Engineer: The site on this mycobacterial TetR/AcrR family regulator's C-terminal ligand-binding domain is largely greasy helix surface, interspersed with polar and charged groups. How does a minibinder cover the one while satisfying the other?

The target is: MAEAVMQAYALAEFTLPNTGDLVEDLRTWMHQYAALSAASENVVLVRALAAAAAEDLRDRDTLYQQLTGRFHGAVMHRLQIGISSGQVRADADIEAAADALIGAPLYRMLSVTASVDETIRRYDGLIDTLMRGLLIS

The starting binder is: DDEAEQLVRLARIIRRALRRLIKASGKPSSDSKETATRAMRFLFIFKGPDEAAALEEYLERFLGDDLFDNADDDDFFDLDDDEDERLLARLAR

Predicted complex (target, then binder):
Amino acid sequence: MAEAVMQAYALAEFTLPNTGDLVEDLRTWMHQYAALSAASENVVLVRALAAAAAEDLRDRDTLYQQLTGRFHGAVMHRLQIGISSGQVRADADIEAAADALIGAPLYRMLSVTASVDETIRRYDGLIDTLMRGLLIS
Amino acid sequence: DDEAEQLVRLARIIRRALRRLIKASGKPSSDSKETATRAMRFLFIFKGPDEAAALEEYLERFLGDDLFDNADDDDFFDLDDDEDERLLARLAR
Repeated sequence: MAEAVMQAYALAEFTLPNTGDLVEDLRTWMHQYAALSAASENVVLVRALAAAAAEDLRDRDTLYQQLTGRFHGAVMHRLQIGISSGQVRADADIEAAADALIGAPLYRMLSVTASVDETIRRYDGLIDTLMRGLLIS
Repeated sequence: DDEAEQLVRLARIIRRALRRLIKASGKPSSDSKETATRAMRFLFIFKGPDEAAALEEYLERFLGDDLFDNADDDDFFDLDDDEDERLLARLAR
């Protein structure tokens, strides 16, 4: 009880930072996701949720929207700040980038068994790949 | 109102997922509340505190001594979607 509540509050306190370094802000956030996905009970729960929603397209859509909407909004906001500050191209498809950053952890929790270290390296690689398309070089 | 409908749908999905986990675990029914509590705390990560609190209270009504382990879905949500939506909207305030 208390540890799980404290962990949830700690994650809320470690919301997507806005330090001026967009890449590092995204890495900080995604590393929290990697730590979260390492707990087998969390993986089992996400898989049970996906199975419970599989029979109805509206249930599937509700699950993803409700499960990820807050974080998707936070990523969109941070990327918009990057556009406003001149770090990110004004014509970048930041919604697609946010979709990828939210979706990759869910995909891996549903389909991949990997260590935390492997997951962190995959997320760092995802961020590096996306930023090659988003940043003003 | 659409937000309340989405929360009710999410709550139903969560209930089905918890039933699967509890059944697969083979644990005594007294452990079912602990499993549900851990699941709700995990969901706090993805929801804001107001929505998480509303979901927790809604699910606690249906995870208590009700027919959760042996309940048909009909017994749990056959009654009135409008009542569920109003309850969640009130609790989300």

Analyst: Mainly with its first two helices. Every structure and binding effect here is computed, not measured. Each candidate is compared with the template, the best design so far. Swaps are always in the binder.

Engineer: Take p.Phe46His. The helix 2 phenylalanine rests against the target's Tyr33, Leu67 and Phe71.

Analyst: Computed binding holds steady, so the template stays. Histidine leaves that cluster and only grazes target Arg70; the contacts don't explain why this costs nothing.

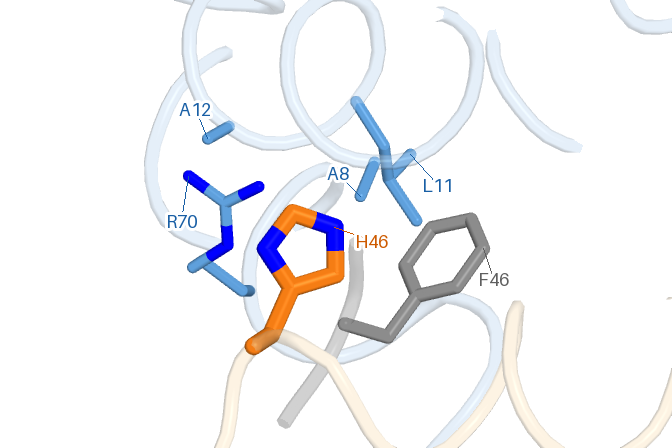
The p.Phe46His swap near target Ala8, Leu11, Ala12 and Arg70, with the old side chain gray, the new orange and target residues blue. Here and below, any dashes link polar atoms that lie close in one sampled model; the discussion ignores those that don't recur across predictions.

Engineer: What about p.Ile13Ser? This helix 1 isoleucine sits among target Ala53, Asp59, Thr62 and Leu63.

Analyst: It is predicted to impair binding severely, and no reliable pose emerges. Small, polar serine probably cannot fill the space isoleucine occupies.

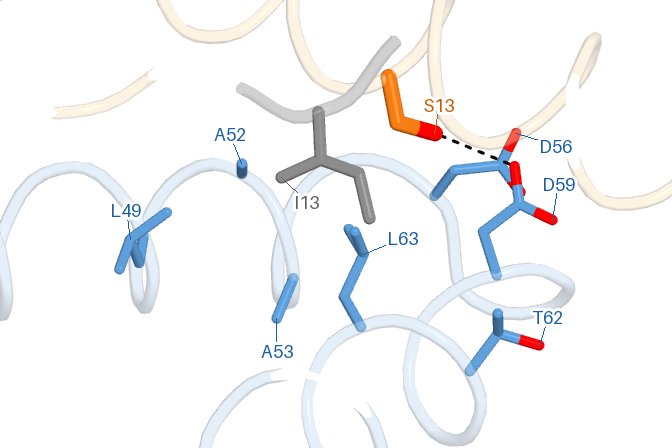
The p.Ile13Ser swap with target Ala53, Asp59, Thr62 and Leu63.

Engineer: And p.Leu10Phe, where the helix 1 leucine touches target Gln66?

Analyst: Computed binding goes up, and this becomes the template. The ring keeps Gln66 and reaches target Leu63, likely burying more hydrophobic surface.

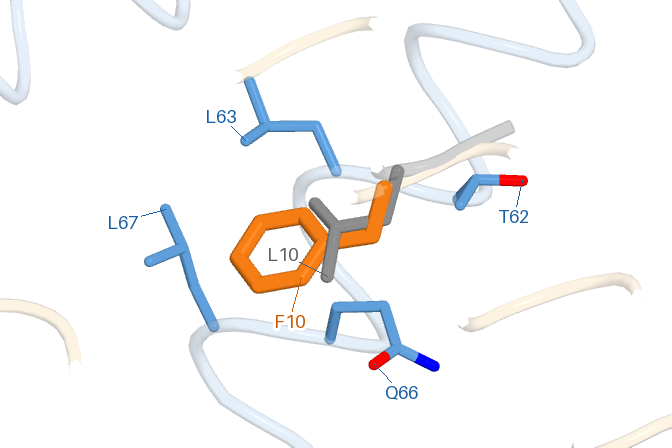
The p.Leu10Phe swap with target Thr62, Leu63, Gln66 and Leu67.

Engineer: In this template, Phe44 on helix 2 has no lasting target contact. What does p.Phe44Arg do?

Analyst: Predicted binding hardly moves, and the swap is dropped. Arginine finds no partner either, which may explain the tolerance.

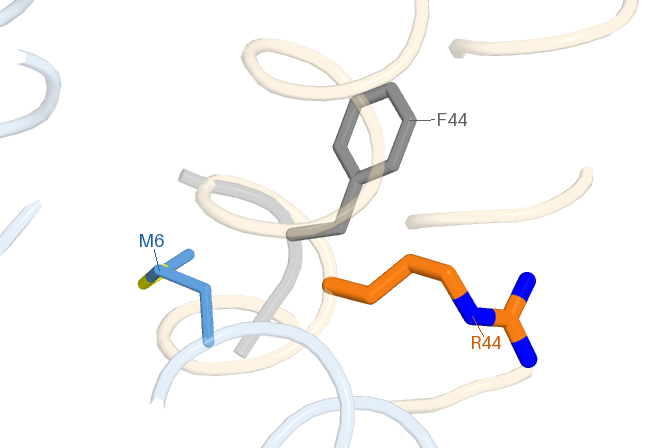
The p.Phe44Arg swap near target Met6.

Engineer: Consider p.Gln6Ile, p.Leu43Arg and p.Phe46Ile together. Gln6 hydrogen-bonds to target Thr62, Leu43 touches target Leu45, and Phe46 occupies its aromatic cluster.

Analyst: Computed binding falls steeply, leaving no trustworthy pose. Losing a hydrogen bond, putting charge against leucine or removing a ring could each contribute.

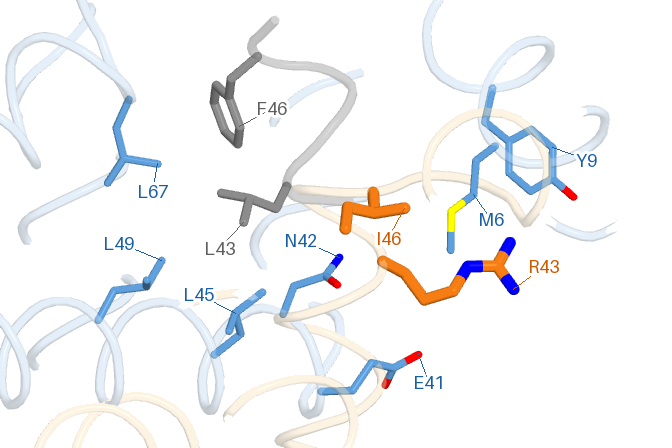
The p.Phe46Ile and p.Leu43Arg swaps overlaid on the template's pose, with target Tyr9, Leu45, Leu49 and Leu67.

Engineer: How about p.Ile14Val, p.Arg38Asn and p.Glu56Arg? Ile14 brushes target Leu49, Arg38 forms a salt bridge with target Glu41, and Glu56, on helix 3, skims target Ala2.

Analyst: There is no real predicted change, so none is kept. Valine settles against Leu49, while the other two make no stable contact. The closer fit might offset the lost bridge.

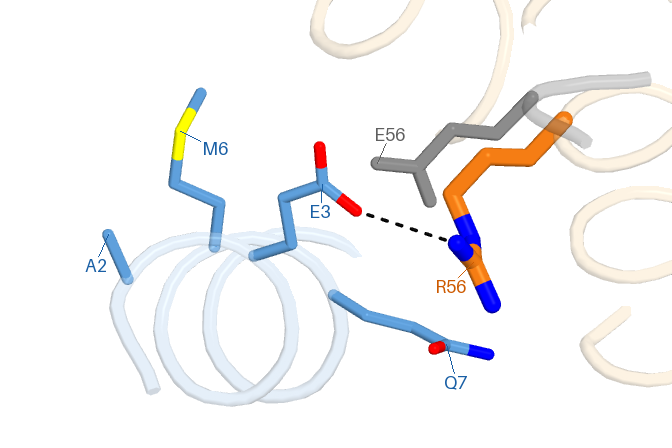
The p.Glu56Arg swap near target Ala2, Glu3, Met6 and Gln7.

Engineer: What of p.Glu34Arg, at a helix 2 position with no regular partner?

Analyst: Computed binding stays level, and the template stands. Arginine also stays clear of the target, so the charge reversal probably goes unfelt.

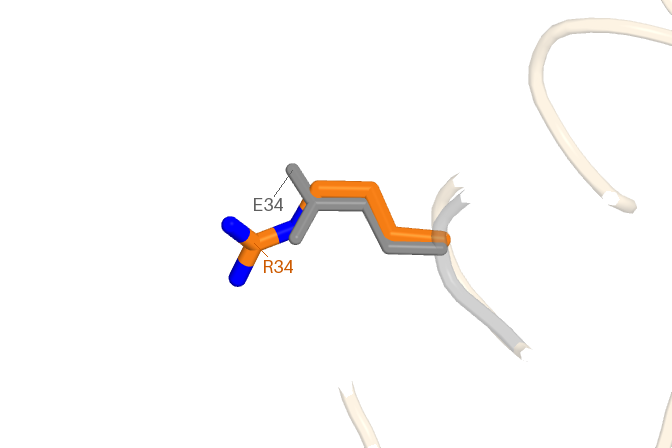
The p.Glu34Arg swap, with no target residue close enough to draw.

Engineer: Take p.Phe46His on the current template, where Phe46 still meets target Tyr33, Leu67 and Phe71.

Analyst: It is predicted to improve binding and is carried forward. Histidine now stays in the cluster and hydrogen-bonds to Tyr33, apparently combining a ring's fit with a polar match. Only Phe10 distinguishes this from the earlier attempt, so the benefit seems to depend on it.

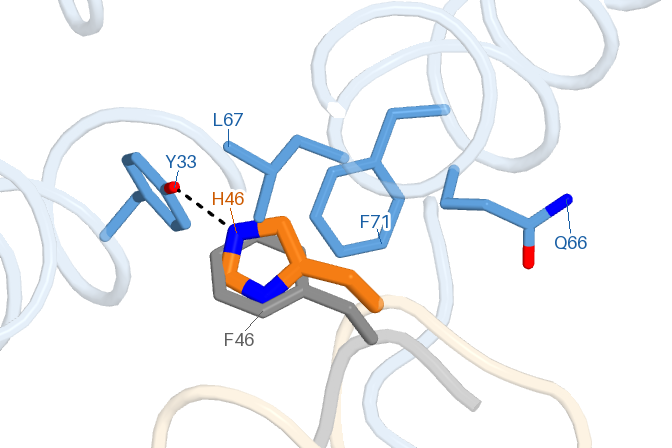
The p.Phe46His swap with target Tyr33, Gln66, Leu67 and Phe71.

Engineer: And p.Lys47Gln? This loop lysine hydrogen-bonds to the side chain and backbone of target Gln66.

Analyst: The binding prediction is essentially unchanged, and lysine stays. Glutamine retains the backbone bond, suggesting that positive charge is dispensable.

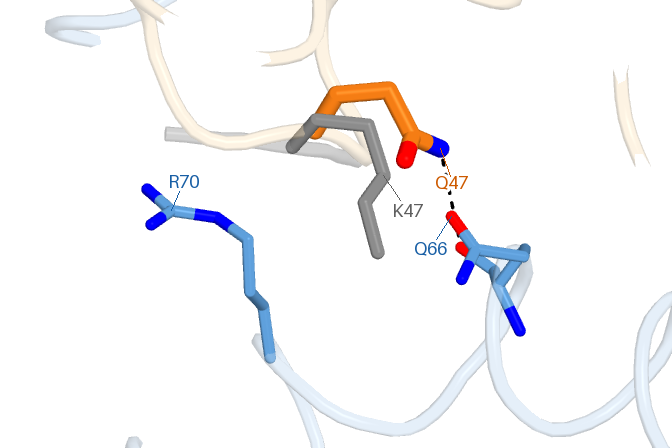
The p.Lys47Gln swap with target Gln66 and Arg70.

Engineer: What follows from p.Ile14Met, p.Leu21Ala and p.Arg41Met? Ile14 touches target Leu49, Leu21 covers target Val44, Leu45 and Ala48, and Arg41 grazes target Met6.

Analyst: Computed binding goes down sharply. The binder shifts: Met14 keeps Leu49, Ala21 retains only Val44, and Met41 meets target Ala8 and Leu11. Shrinking Leu21 may unseat helix 1, though no swap is isolated.

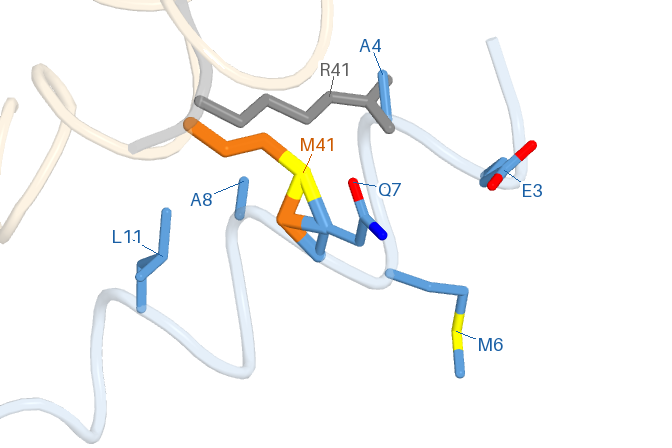
The p.Arg41Met swap with target Met6, Ala8 and Leu11.

Engineer: Now p.Ile14Val, p.Phe44Arg and p.Lys47Gln. Ile14 lies against target Leu49, Phe44 has no steady partner, and Lys47 bonds to target Gln66.

Analyst: Together they are predicted to improve binding, and all three enter the template. Val14 and Gln47 preserve those contacts, Arg44 remains free, and binder Phe42 gains target Leu45 and Val46. Helix 2 may seat better, but no single swap earns the credit; each appeared earlier in a neutral candidate.

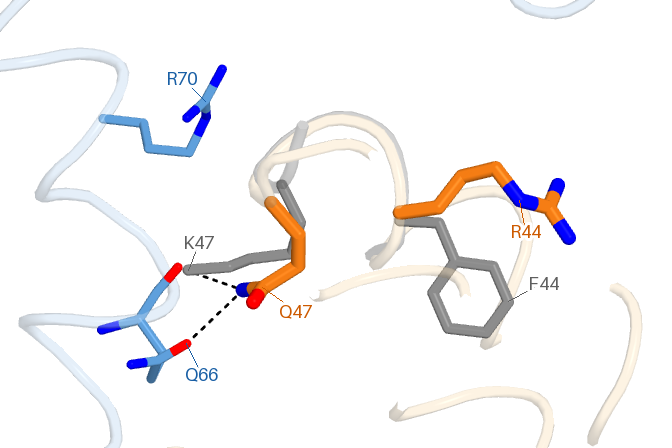
The p.Lys47Gln and p.Phe44Arg swaps with target Gln66 and Arg70.

Engineer: What about p.Arg16Phe? This helix 1 arginine pairs with target Asp59 and hydrogen-bonds to the backbone of target Ala52.

Analyst: Down goes computed binding. Phenylalanine leans on Ala52 but supplies neither charge nor a hydrogen-bond donor, the likely cost.

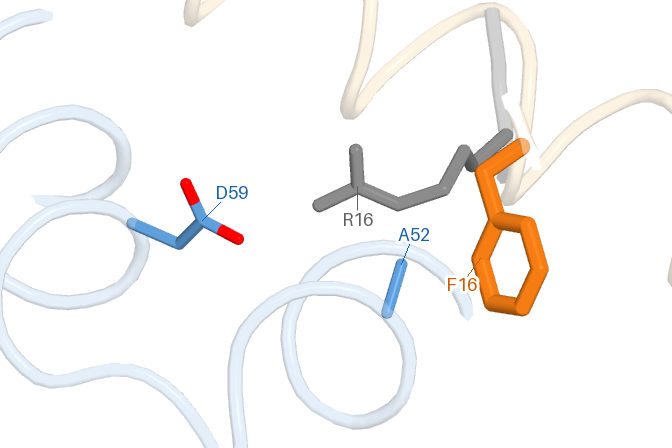
The p.Arg16Phe swap with target Ala52 and Asp59.

Engineer: And p.Gln6Glu, where the helix 1 glutamine touches and hydrogen-bonds to target Thr62?

Analyst: Predicted binding is much the same, so glutamine remains. Glutamate keeps both interactions, presumably because it is similarly shaped and also accepts hydrogen bonds.

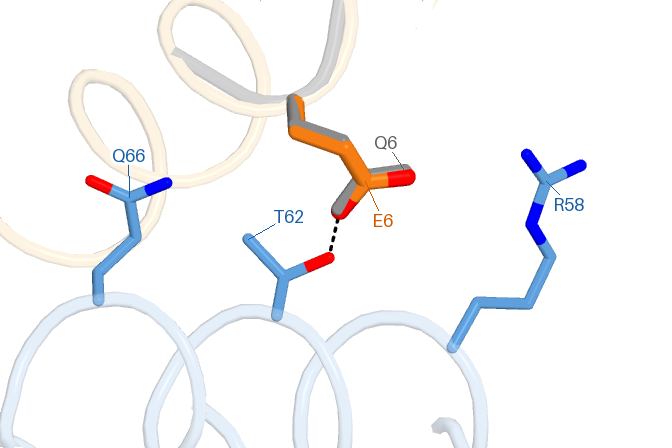
The p.Gln6Glu swap with target Arg58, Thr62 and Gln66.

Engineer: Arg20, further along helix 1, lies against target Ala52. How does p.Arg20Tyr fare?

Analyst: It leaves computed binding flat and isn't adopted. Tyrosine merely brushes target Ala48, so the original contact probably contributes little.

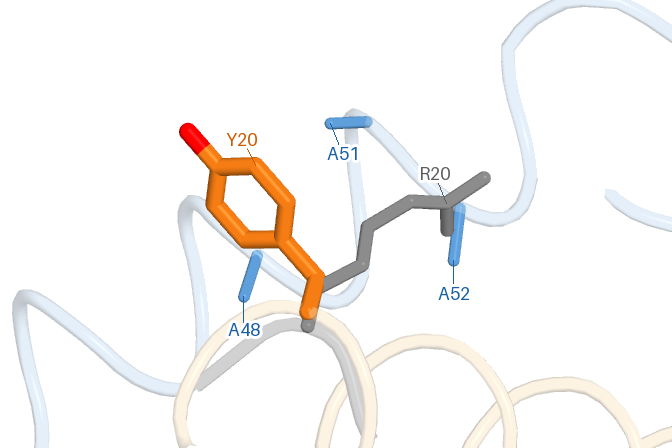
The p.Arg20Tyr swap with target Ala48, Ala51 and Ala52.

Engineer: Consider p.Glu34Arg, p.Leu55Ile and p.Asp80Ser, on helices 2, 3 and 4. None of the old residues consistently touches the target.

Analyst: The set is predicted to impair binding. The replacements make no lasting contact either, yet binder Phe42 loses target Tyr33 and Met109, and binder Leu43 loses target Leu45. An indirect effect through the fold is possible, but its source is unclear.

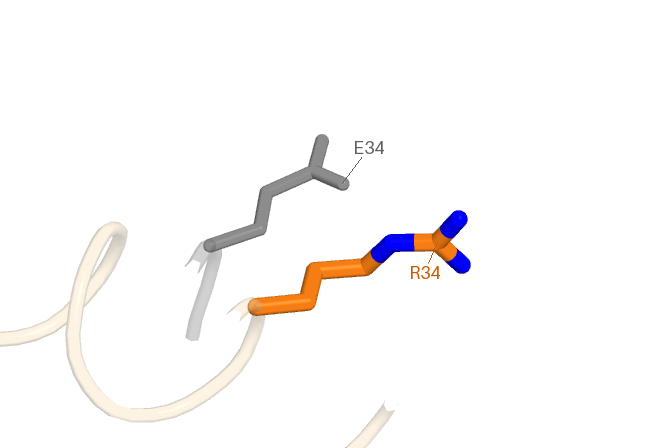
The p.Glu34Arg swap, with no target residue within drawing range.

Engineer: What about p.Phe10Val, p.Arg16Glu and p.Leu21Ile? Phe10 touches target Leu63 and Gln66, Arg16 binds target Asp59 and Ala52, and Leu21 meets target Leu45 and Ala48.

Analyst: Computed binding drops a long way. Val10 loses Leu63, Glu16 only rests on Ala52, and Ile21 trades Leu45 for target Val44. Reduced hydrophobic cover and an acid near Asp59 are plausible causes, though inseparable here.

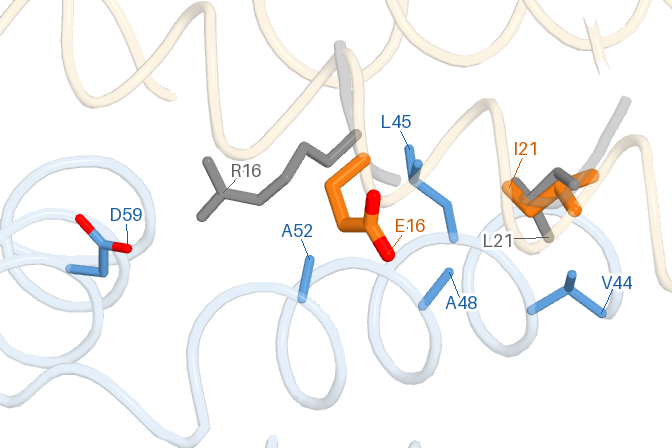
The p.Leu21Ile and p.Arg16Glu swaps with target Val44, Leu45, Ala48, Ala52 and Asp59.

Engineer: And p.Leu7Ser, where the helix 1 leucine just reaches target Gln66?

Analyst: No appreciable change in binding is predicted, and leucine stays. Serine loses the contact, and binder Gln47 loses its bond to Gln66's backbone; both appear expendable.

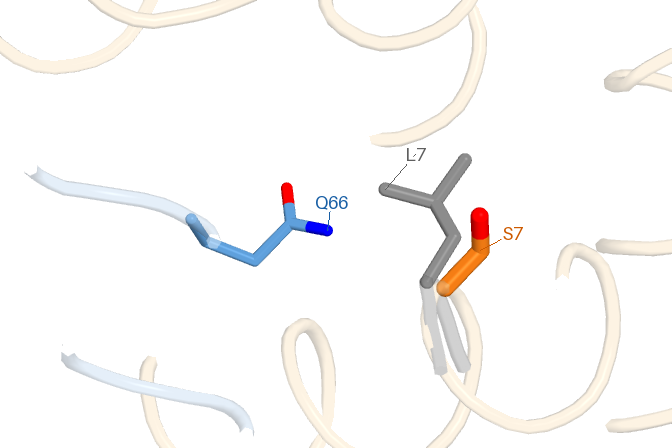
The p.Leu7Ser swap near target Gln66.

Engineer: Which design comes out best overall?

Analyst: The template carrying p.Leu10Phe, p.Ile14Val, p.Phe44Arg, p.Phe46His and p.Lys47Gln. Its computed binding is far above the start's, with a confidently modelled interface.

Its sequence is: DDEAEQLVRFARIVRRALRRLIKASGKPSSDSKETATRAMRFLRIHQGPDEAAALEEYLERFLGDDLFDNADDDDFFDLDDDEDERLLARLAR

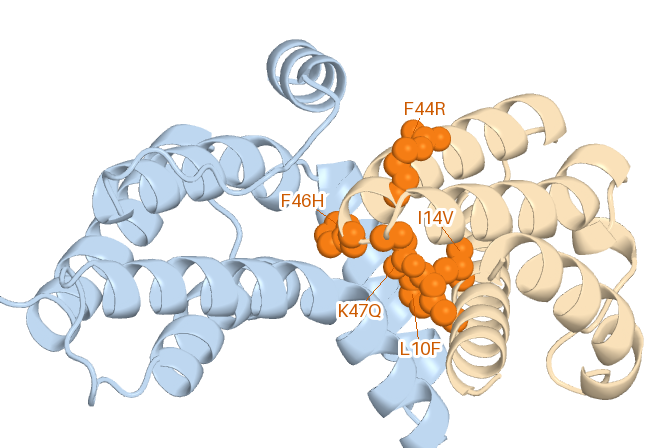
The final complex, with the target pale blue, the binder pale orange and side chains that differ from the start as orange spheres.

Engineer: So what does this target want from a binder?

Analyst: The predictions favor a hydrophobic face on helix 1: Ile13 and aromatic Phe10 against target Leu63, with Leu21 over target Leu45 and Ala48, although Leu21 is never changed alone. Beside that face, they favor Arg16 pairing with target Asp59.

On helix 2, Phe42 spans a broad, mostly hydrophobic patch in the model, though it is never varied. With Phe10 present, position 46 favors histidine, a ring that can hydrogen-bond to target Tyr33. Positions 6 and 47 accommodate alternative hydrogen-bonding side chains, while 7, 20, 34 and 44 tolerate the single swaps tried.

The predictions argue against a small polar residue at 13, against removing the positive charge at 16, and against assuming that residues away from the interface can be changed together at no cost.